The target is a DNA-binding transcriptional regulator of the MarR family from Pseudomonadota. The site is largely helical, combining hydrophobic patches with charged side chains and short loops.

Target sequence: MQLSFALYGATGRVIRLHKPFLEPLGLTFPQYLVMLELFSRTPQSVGELGNALSMDTGTITPLLKRLQASGMVTRQRDLSDERRVLVDLTPEGESKRRDVWSVTEKIKAACELDEQGIIALRDTLRGLGYPRQD

Starting 71-residue minibinder: EDLKKAPIKKFEERLFEGDVDFDDPEDPDNKYALRLIDALENGDEEVSLLFFRMMVGALLVFLRALYFFDQ

Here is the predicted structure of the unmutated complex.
Amino acid sequence: MQLSFALYGATGRVIRLHKPFLEPLGLTFPQYLVMLELFSRTPQSVGELGNALSMDTGTITPLLKRLQASGMVTRQRDLSDERRVLVDLTPEGESKRRDVWSVTEKIKAACELDEQGIIALRDTLRGLGYPRQD
Amino acid sequence: EDLKKAPIKKFEERLFEGDVDFDDPEDPDNKYALRLIDALENGDEEVSLLFFRMMVGALLVFLRALYFFDQ
Repeated sequence: MQLSFALYGATGRVIRLHKPFLEPLGLTFPQYLVMLELFSRTPQSVGELGNALSMDTGTITPLLKRLQASGMVTRQRDLSDERRVLVDLTPEGESKRRDVWSVTEKIKAACELDEQGIIALRDTLRGLGYPRQD
Repeated sequence: EDLKKAPIKKFEERLFEGDVDFDDPEDPDNKYALRLIDALENGDEEVSLLFFRMMVGALLVFLRALYFFDQ
């Protein structure tokens, strides 16, 4: 089996695994990832979020616009640096923290990877020579 | 066949929205992904590398979410 075919299959299976847990929350898989990153650290610039999530501007900007339209985040120009747009959680977005973490817990319970296995897989994927850093 | 950046970005959007039927061999997006994989194996580095990086990035973000929310 070719590595790229295996990665395609794994990516699709991960997204499919999340879908039934995310639909009740009204979140797509990439919106879920954005929310998790903001729960870890907020506010962040659009650029910082993109780097953290391995998404370029063309991918993350539409996601953020949809989250803003649904009342989950705000996007405001950084007054100290007008080239940056800061993203922050709204009170409604913050209120979803427990529900979003519950999805992560359900997925972890459904996966056969423990913490060591997760770390080993992450290190393997990083070793594939991509320039991105966490 | 020349694979272009704009079709790849639209495919990425559909993949992340859950719009790709990975179990249907006749799904046009599934067929498109298989063409990208074939191009990667035949050395079409620009287009295929973008696709490969997208997949690795998605998996890394997924694993980061699992790991950091266990702390």

All structures and binding effects described here are computed, and none is measured experimentally. Each mutant is made from, and compared with, the best design so far, called the incumbent. Replacements are always in the binder.

## Mutant 1: E41D

Binder E41, in helix 2, rests against target Q2. E41D is predicted to be binding-neutral and is not kept. The shorter aspartate hydrogen-bonds to target S4 instead, perhaps an even exchange.

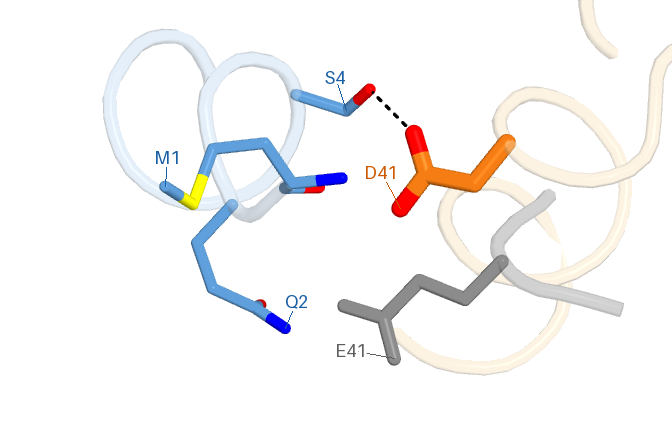
E41D beside target M1, Q2 and S4, with the old side chain gray, the new one orange and target residues blue. These views use one predicted model apiece and draw its polar contacts as dashes; the description keeps to bonds found in a majority of the models.

## Mutant 2: F16M and L49R

F16, in helix 1, contacts target F29 and P30, while L49, in helix 3, contacts target Y130. The double mutant is predicted to bind better and becomes the incumbent. Methionine keeps both partners, arginine moves to target P131, and binder F51 and M55 gain contacts on the target's first helix. Improved seating may explain the gain, but neither replacement is isolated.

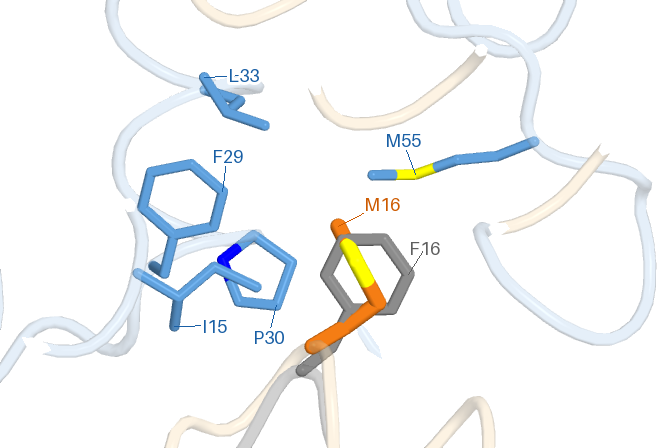
F16M with target F29, P30 and nearby residues.

## Mutant 3: K9Y and D21I

K9, in helix 1, forms a salt bridge with target D56 and hydrogen-bonds to T59; loop residue D21 pairs with target R16. The replacements leave a much weaker predicted binder and are dropped. No reliable bound structure emerges, plausibly because both remove complementary charges.

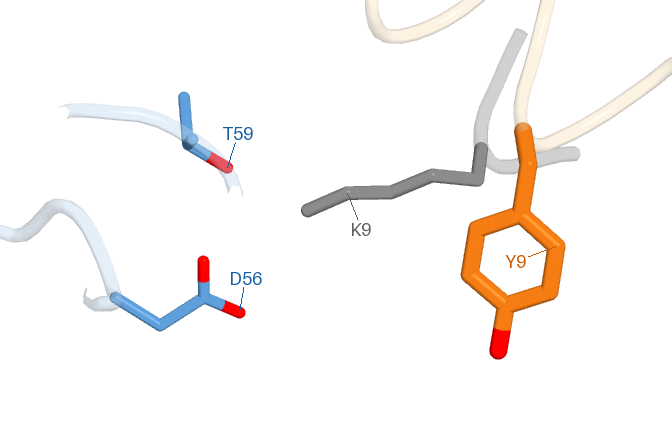
K9Y beside target D56 and T59.

## Mutant 4: N30V and E41N

In helix 2, N30 hydrogen-bonds to target Y8, while E41 touches target Q2 and hydrogen-bonds to S4. The prediction for this mutant is far worse binding, so the incumbent stands. Its placement is uncertain. Valine's inability to make a side-chain hydrogen bond may matter, though E41N could also contribute.

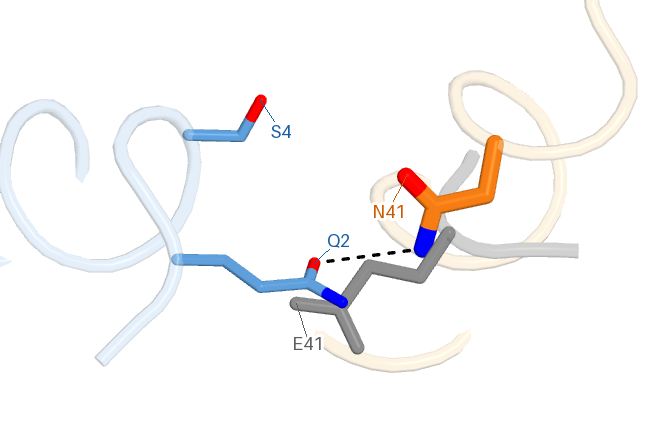
E41N beside target Q2 and S4.

## Mutant 5: L40V

L40, in helix 2, lies against target S4. L40V is a predicted gain for binding and is carried forward. Valine only grazes the serine. A smaller side chain may ease crowding, but the contacts do not explain the improvement.

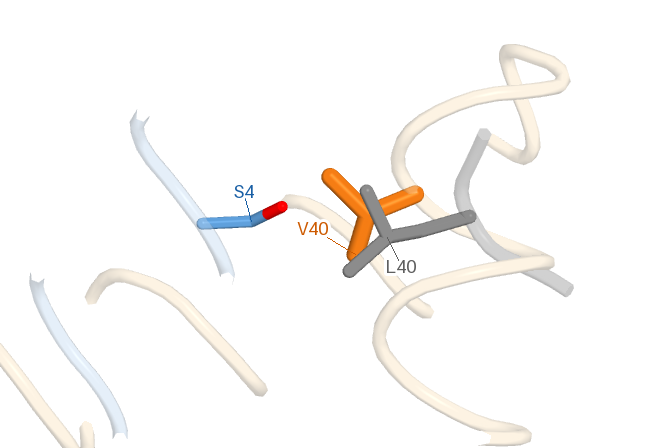
L40V next to target S4.

## Mutant 6: F11L and E12K

In helix 1, F11 brushes target Y8, and E12 has no consistent target partner. The mutant is predicted to bind far worse and is discarded. It cannot be placed confidently. Such sparse original contacts leave the loss unexplained, although altered binder packing or charge is possible.

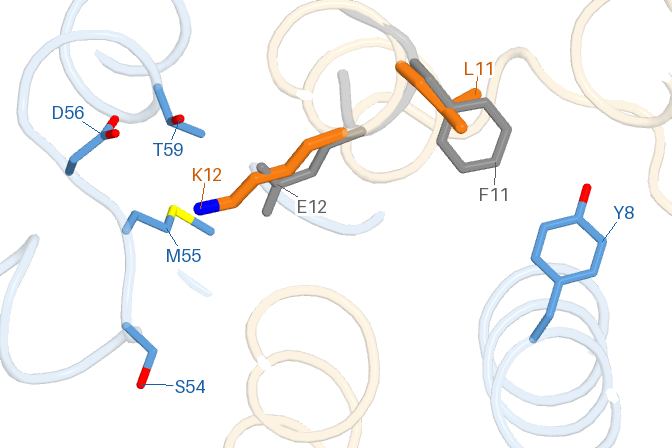
F11L and E12K with target Y8, S54, M55, D56 and T59.

## Mutant 7: F62W and L63E

In helix 3, F62 contacts target V14, H18 and I107, and L63 contacts target I118, L121 and R122. The pair leaves the binder much weaker in prediction and is rejected. Tryptophan adds contact with target C111 and a hydrogen bond to H18; glutamate forms a salt bridge with target R122 but loses L121. The cost of placing a charge among hydrophobic residues probably outweighs the additions.

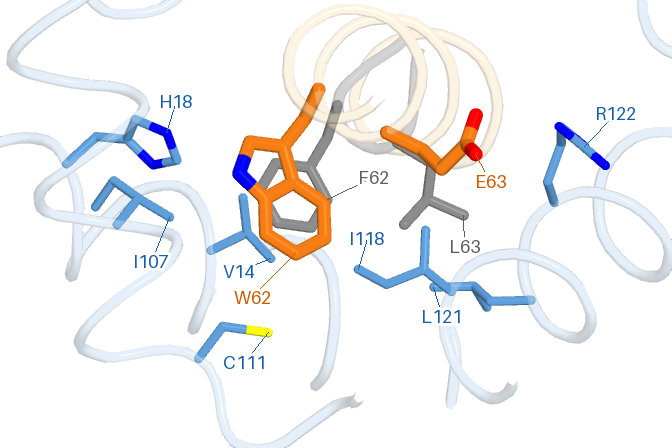
F62W and L63E amid target V14, H18, I107, C111, I118, L121 and R122.

## Mutant 8: F51A

F51, in helix 3, sits against target S4. For F51A the forecast is far worse binding, and phenylalanine stays. No dependable complex is obtained. Alanine removes the whole ring, which likely supports both the interface and the binder's own helix packing.

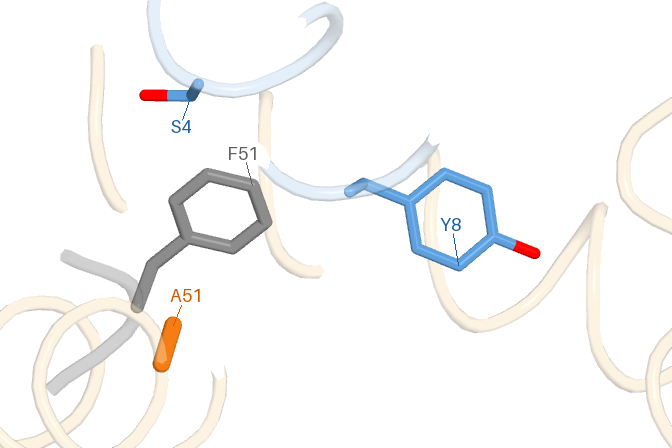
F51A near target S4 and Y8.

## Mutant 9: V61R

V61, in helix 3, touches target L33 and L53. V61R is a computed gain for binding and joins the incumbent. Arginine lies along target L33 and M55 and hydrogen-bonds to the backbone of L53 and S54. Its long stem apparently preserves nonpolar contact while its tip reaches carbonyl oxygens.

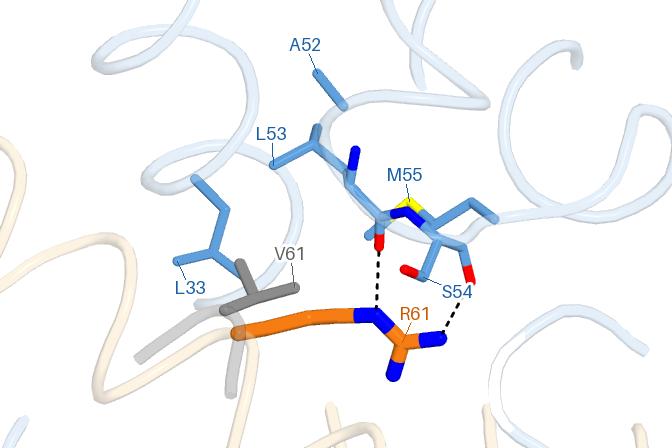
V61R with target L33 and A52 through M55.

## Mutant 10: K9I and L63E

Binder K9 engages target D56 and T59, and binder L63 nestles against target I118, L121 and R122. This mutant is expected to bind far worse and is dropped. Isoleucine finds no stable partner, and glutamate again pairs with target R122 while losing L121. Either change could be responsible.

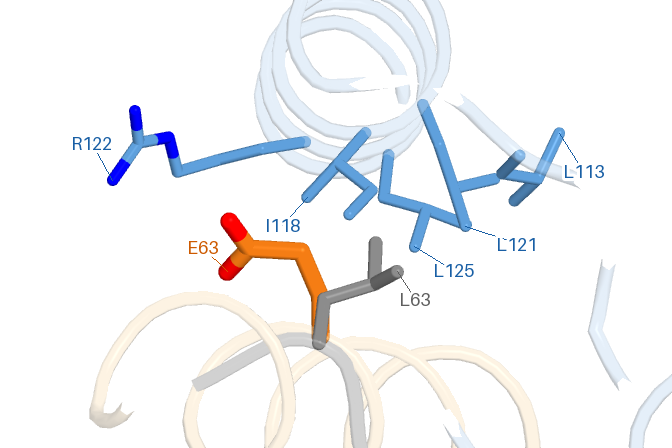
L63E among target L113, I118, L121, R122 and L125.

## Mutant 11: Y67K

Y67, late in helix 3, contacts target E115, I118 and I119. Y67K leaves a predicted binder of about equal strength, and the incumbent is unchanged. Lysine merely skims target I119, suggesting that the tyrosine's contacts contribute little.

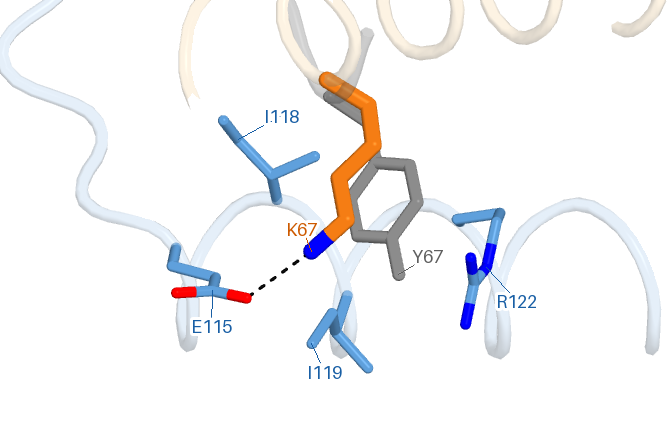
Y67K near target E115, I118, I119 and R122.

## Mutant 12: L15K and R53A

L15, in helix 1, meets target T11 and I15, while R53, in helix 3, lightly touches target P131. Here the prediction is far worse binding, and neither replacement is kept. Lysine scarcely reaches leucine's partners, and alanine makes no lasting contact. Exchanging hydrophobic packing for a charge is a likely cause, although R53A may share the cost.

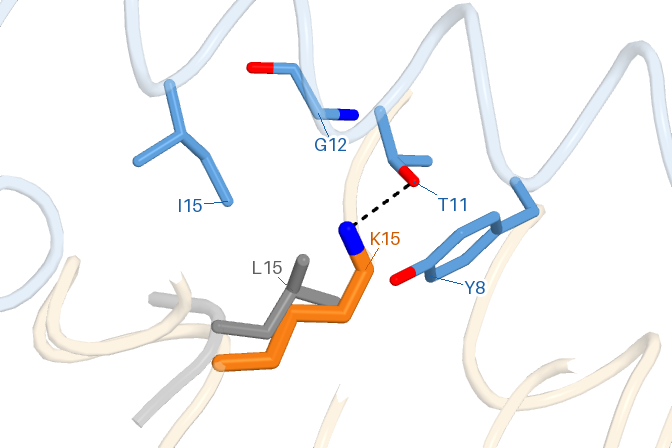
L15K facing target Y8, T11, G12 and I15.

## Mutant 13: V56M and L63S

In helix 3, V56 touches target L125, and L63 covers target I118, L121 and R122. The pair is a large predicted loss for binding and is rejected. Methionine additionally reaches target L7 and L128, but serine retains only R122. The extra packing apparently cannot compensate for vacating the hydrophobic patch.

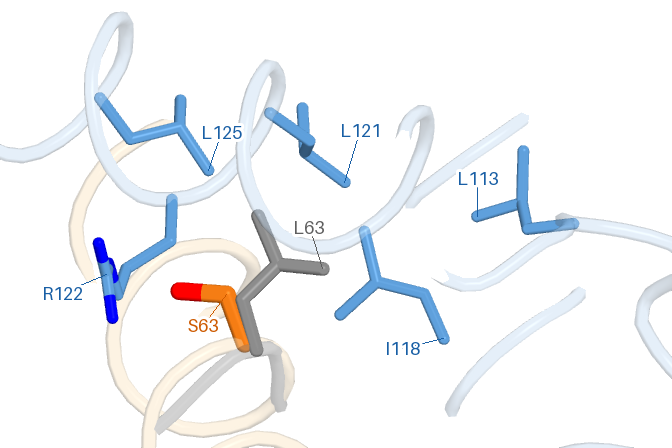
L63S among target L113, I118, L121, R122 and L125.

## Mutant 14: V40K and L59V

V40 grazes target S4, and L59, in helix 3, spans target A10, V14 and L125. The mutant is modelled as binding worse and is set aside. Lysine has no regular partner, and the new valine keeps only target L125. It may be too short to bridge the two target helices.

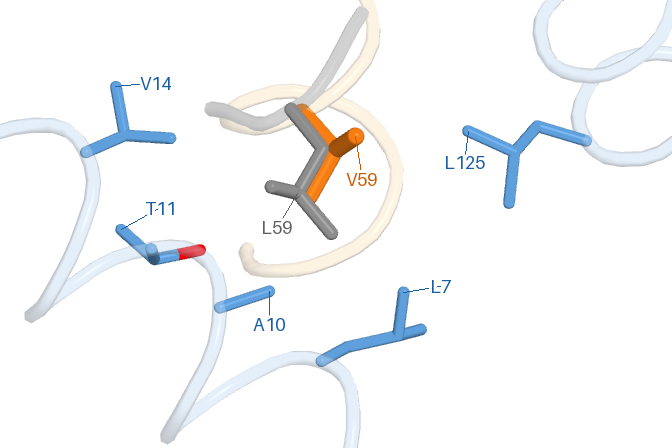
L59V with target L7, A10, T11, V14 and L125.

## Mutant 15: R61M

Binder R61 contacts target L33 and M55 and hydrogen-bonds to the backbone of L53 and S54. R61M leaves a weaker predicted binder, so arginine remains. Methionine touches target L33 and L53, as valine did. Both nonpolar residues trail arginine, suggesting that its hydrogen bonds supply the advantage.

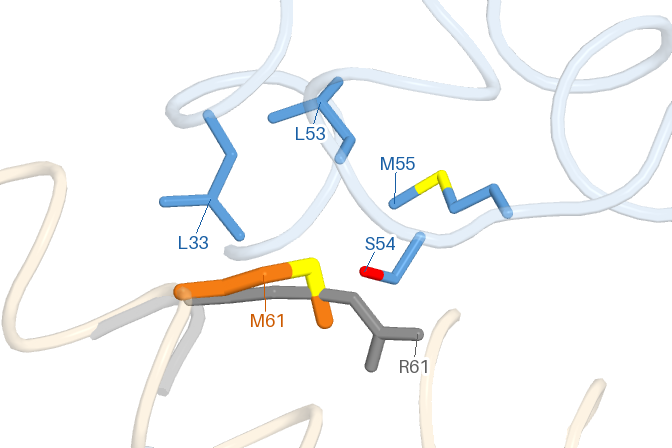
R61M beside target L33, L53, S54 and M55.

## Mutant 16: F22P and R53W

Loop residue F22 lies on target Y8, G12 and R16, while R53 just reaches target P131. The prediction for this mutant is better binding, and it becomes the incumbent. Proline fits against target Y8, G9 and G12, and tryptophan against target Y130 and R132. Binder G18, V20 and D21 also gain contacts. Proline may stiffen the loop while tryptophan adds surface, but their contributions are not separated.

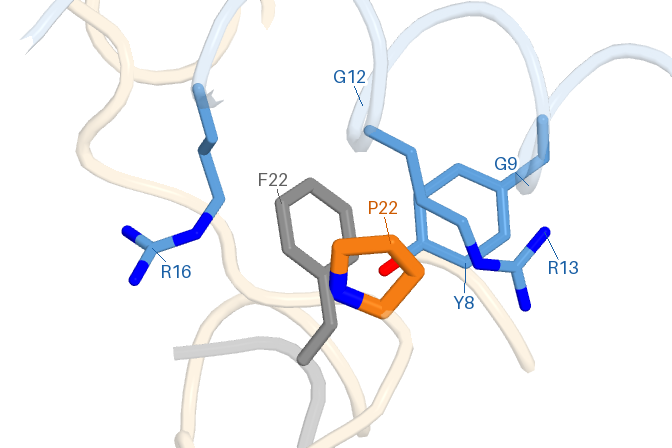
F22P against target Y8, G9, G12, R13 and R16.

## Mutant 17: L15I and E17W

In helix 1, L15 touches target T11, and E17 touches target T28 and P30. The pair is a predicted loss for binding and is not adopted. Isoleucine adds target Y8 and G12, and tryptophan adds target R66, so the contacts do not explain the loss. Isoleucine's lower helix propensity is one possibility.

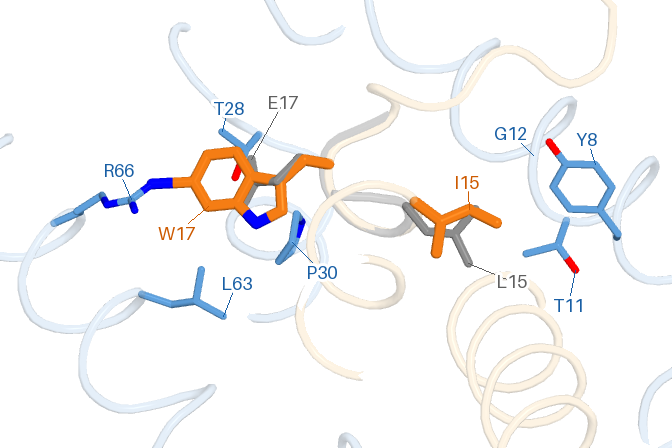
L15I and E17W with target Y8, T11, G12, T28, P30 and R66.

## Final design

The best design is mutant 16, which carries F16M, F22P, L40V, L49R, R53W and V61R and is predicted to bind far better than the start.

Final sequence: EDLKKAPIKKFEERLMEGDVDPDDPEDPDNKYALRLIDAVENGDEEVSRLFFWMMVGALLRFLRALYFFDQ

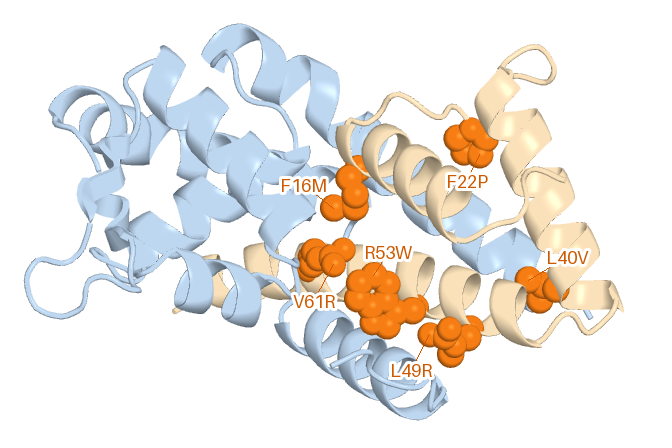
The final complex, with the target pale blue, the binder pale orange and side chains that differ from the start as orange spheres.

## What the target favors

The predictions favor a hydrophobic face on binder helix 3: F51, F52 and M55 against the target's first helix, and L59, L60, F62 and L63 extending toward its C-terminal helices. Position 61 prefers arginine, which reaches target backbone, over valine or methionine. Position 67 tolerates lysine, and position 40 favors valine over leucine. Binder M16 with R49, and P22 with W53, are favored as pairs.

Around this core, the best model places binder K9, D21, R64 and D70 opposite target D56, R16, E37 and K108, respectively, with binder N30 hydrogen-bonded to target Y8.

The predictions disfavor reducing binder F51 to alanine. On evidence from paired replacements only, they also disfavor polar residues at 63, lysine at 15, shortening L59, and removing the polar groups at 9, 21 and 30. Added contacts alone do not ensure better predicted binding, particularly when hydrophobic packing is lost in exchange.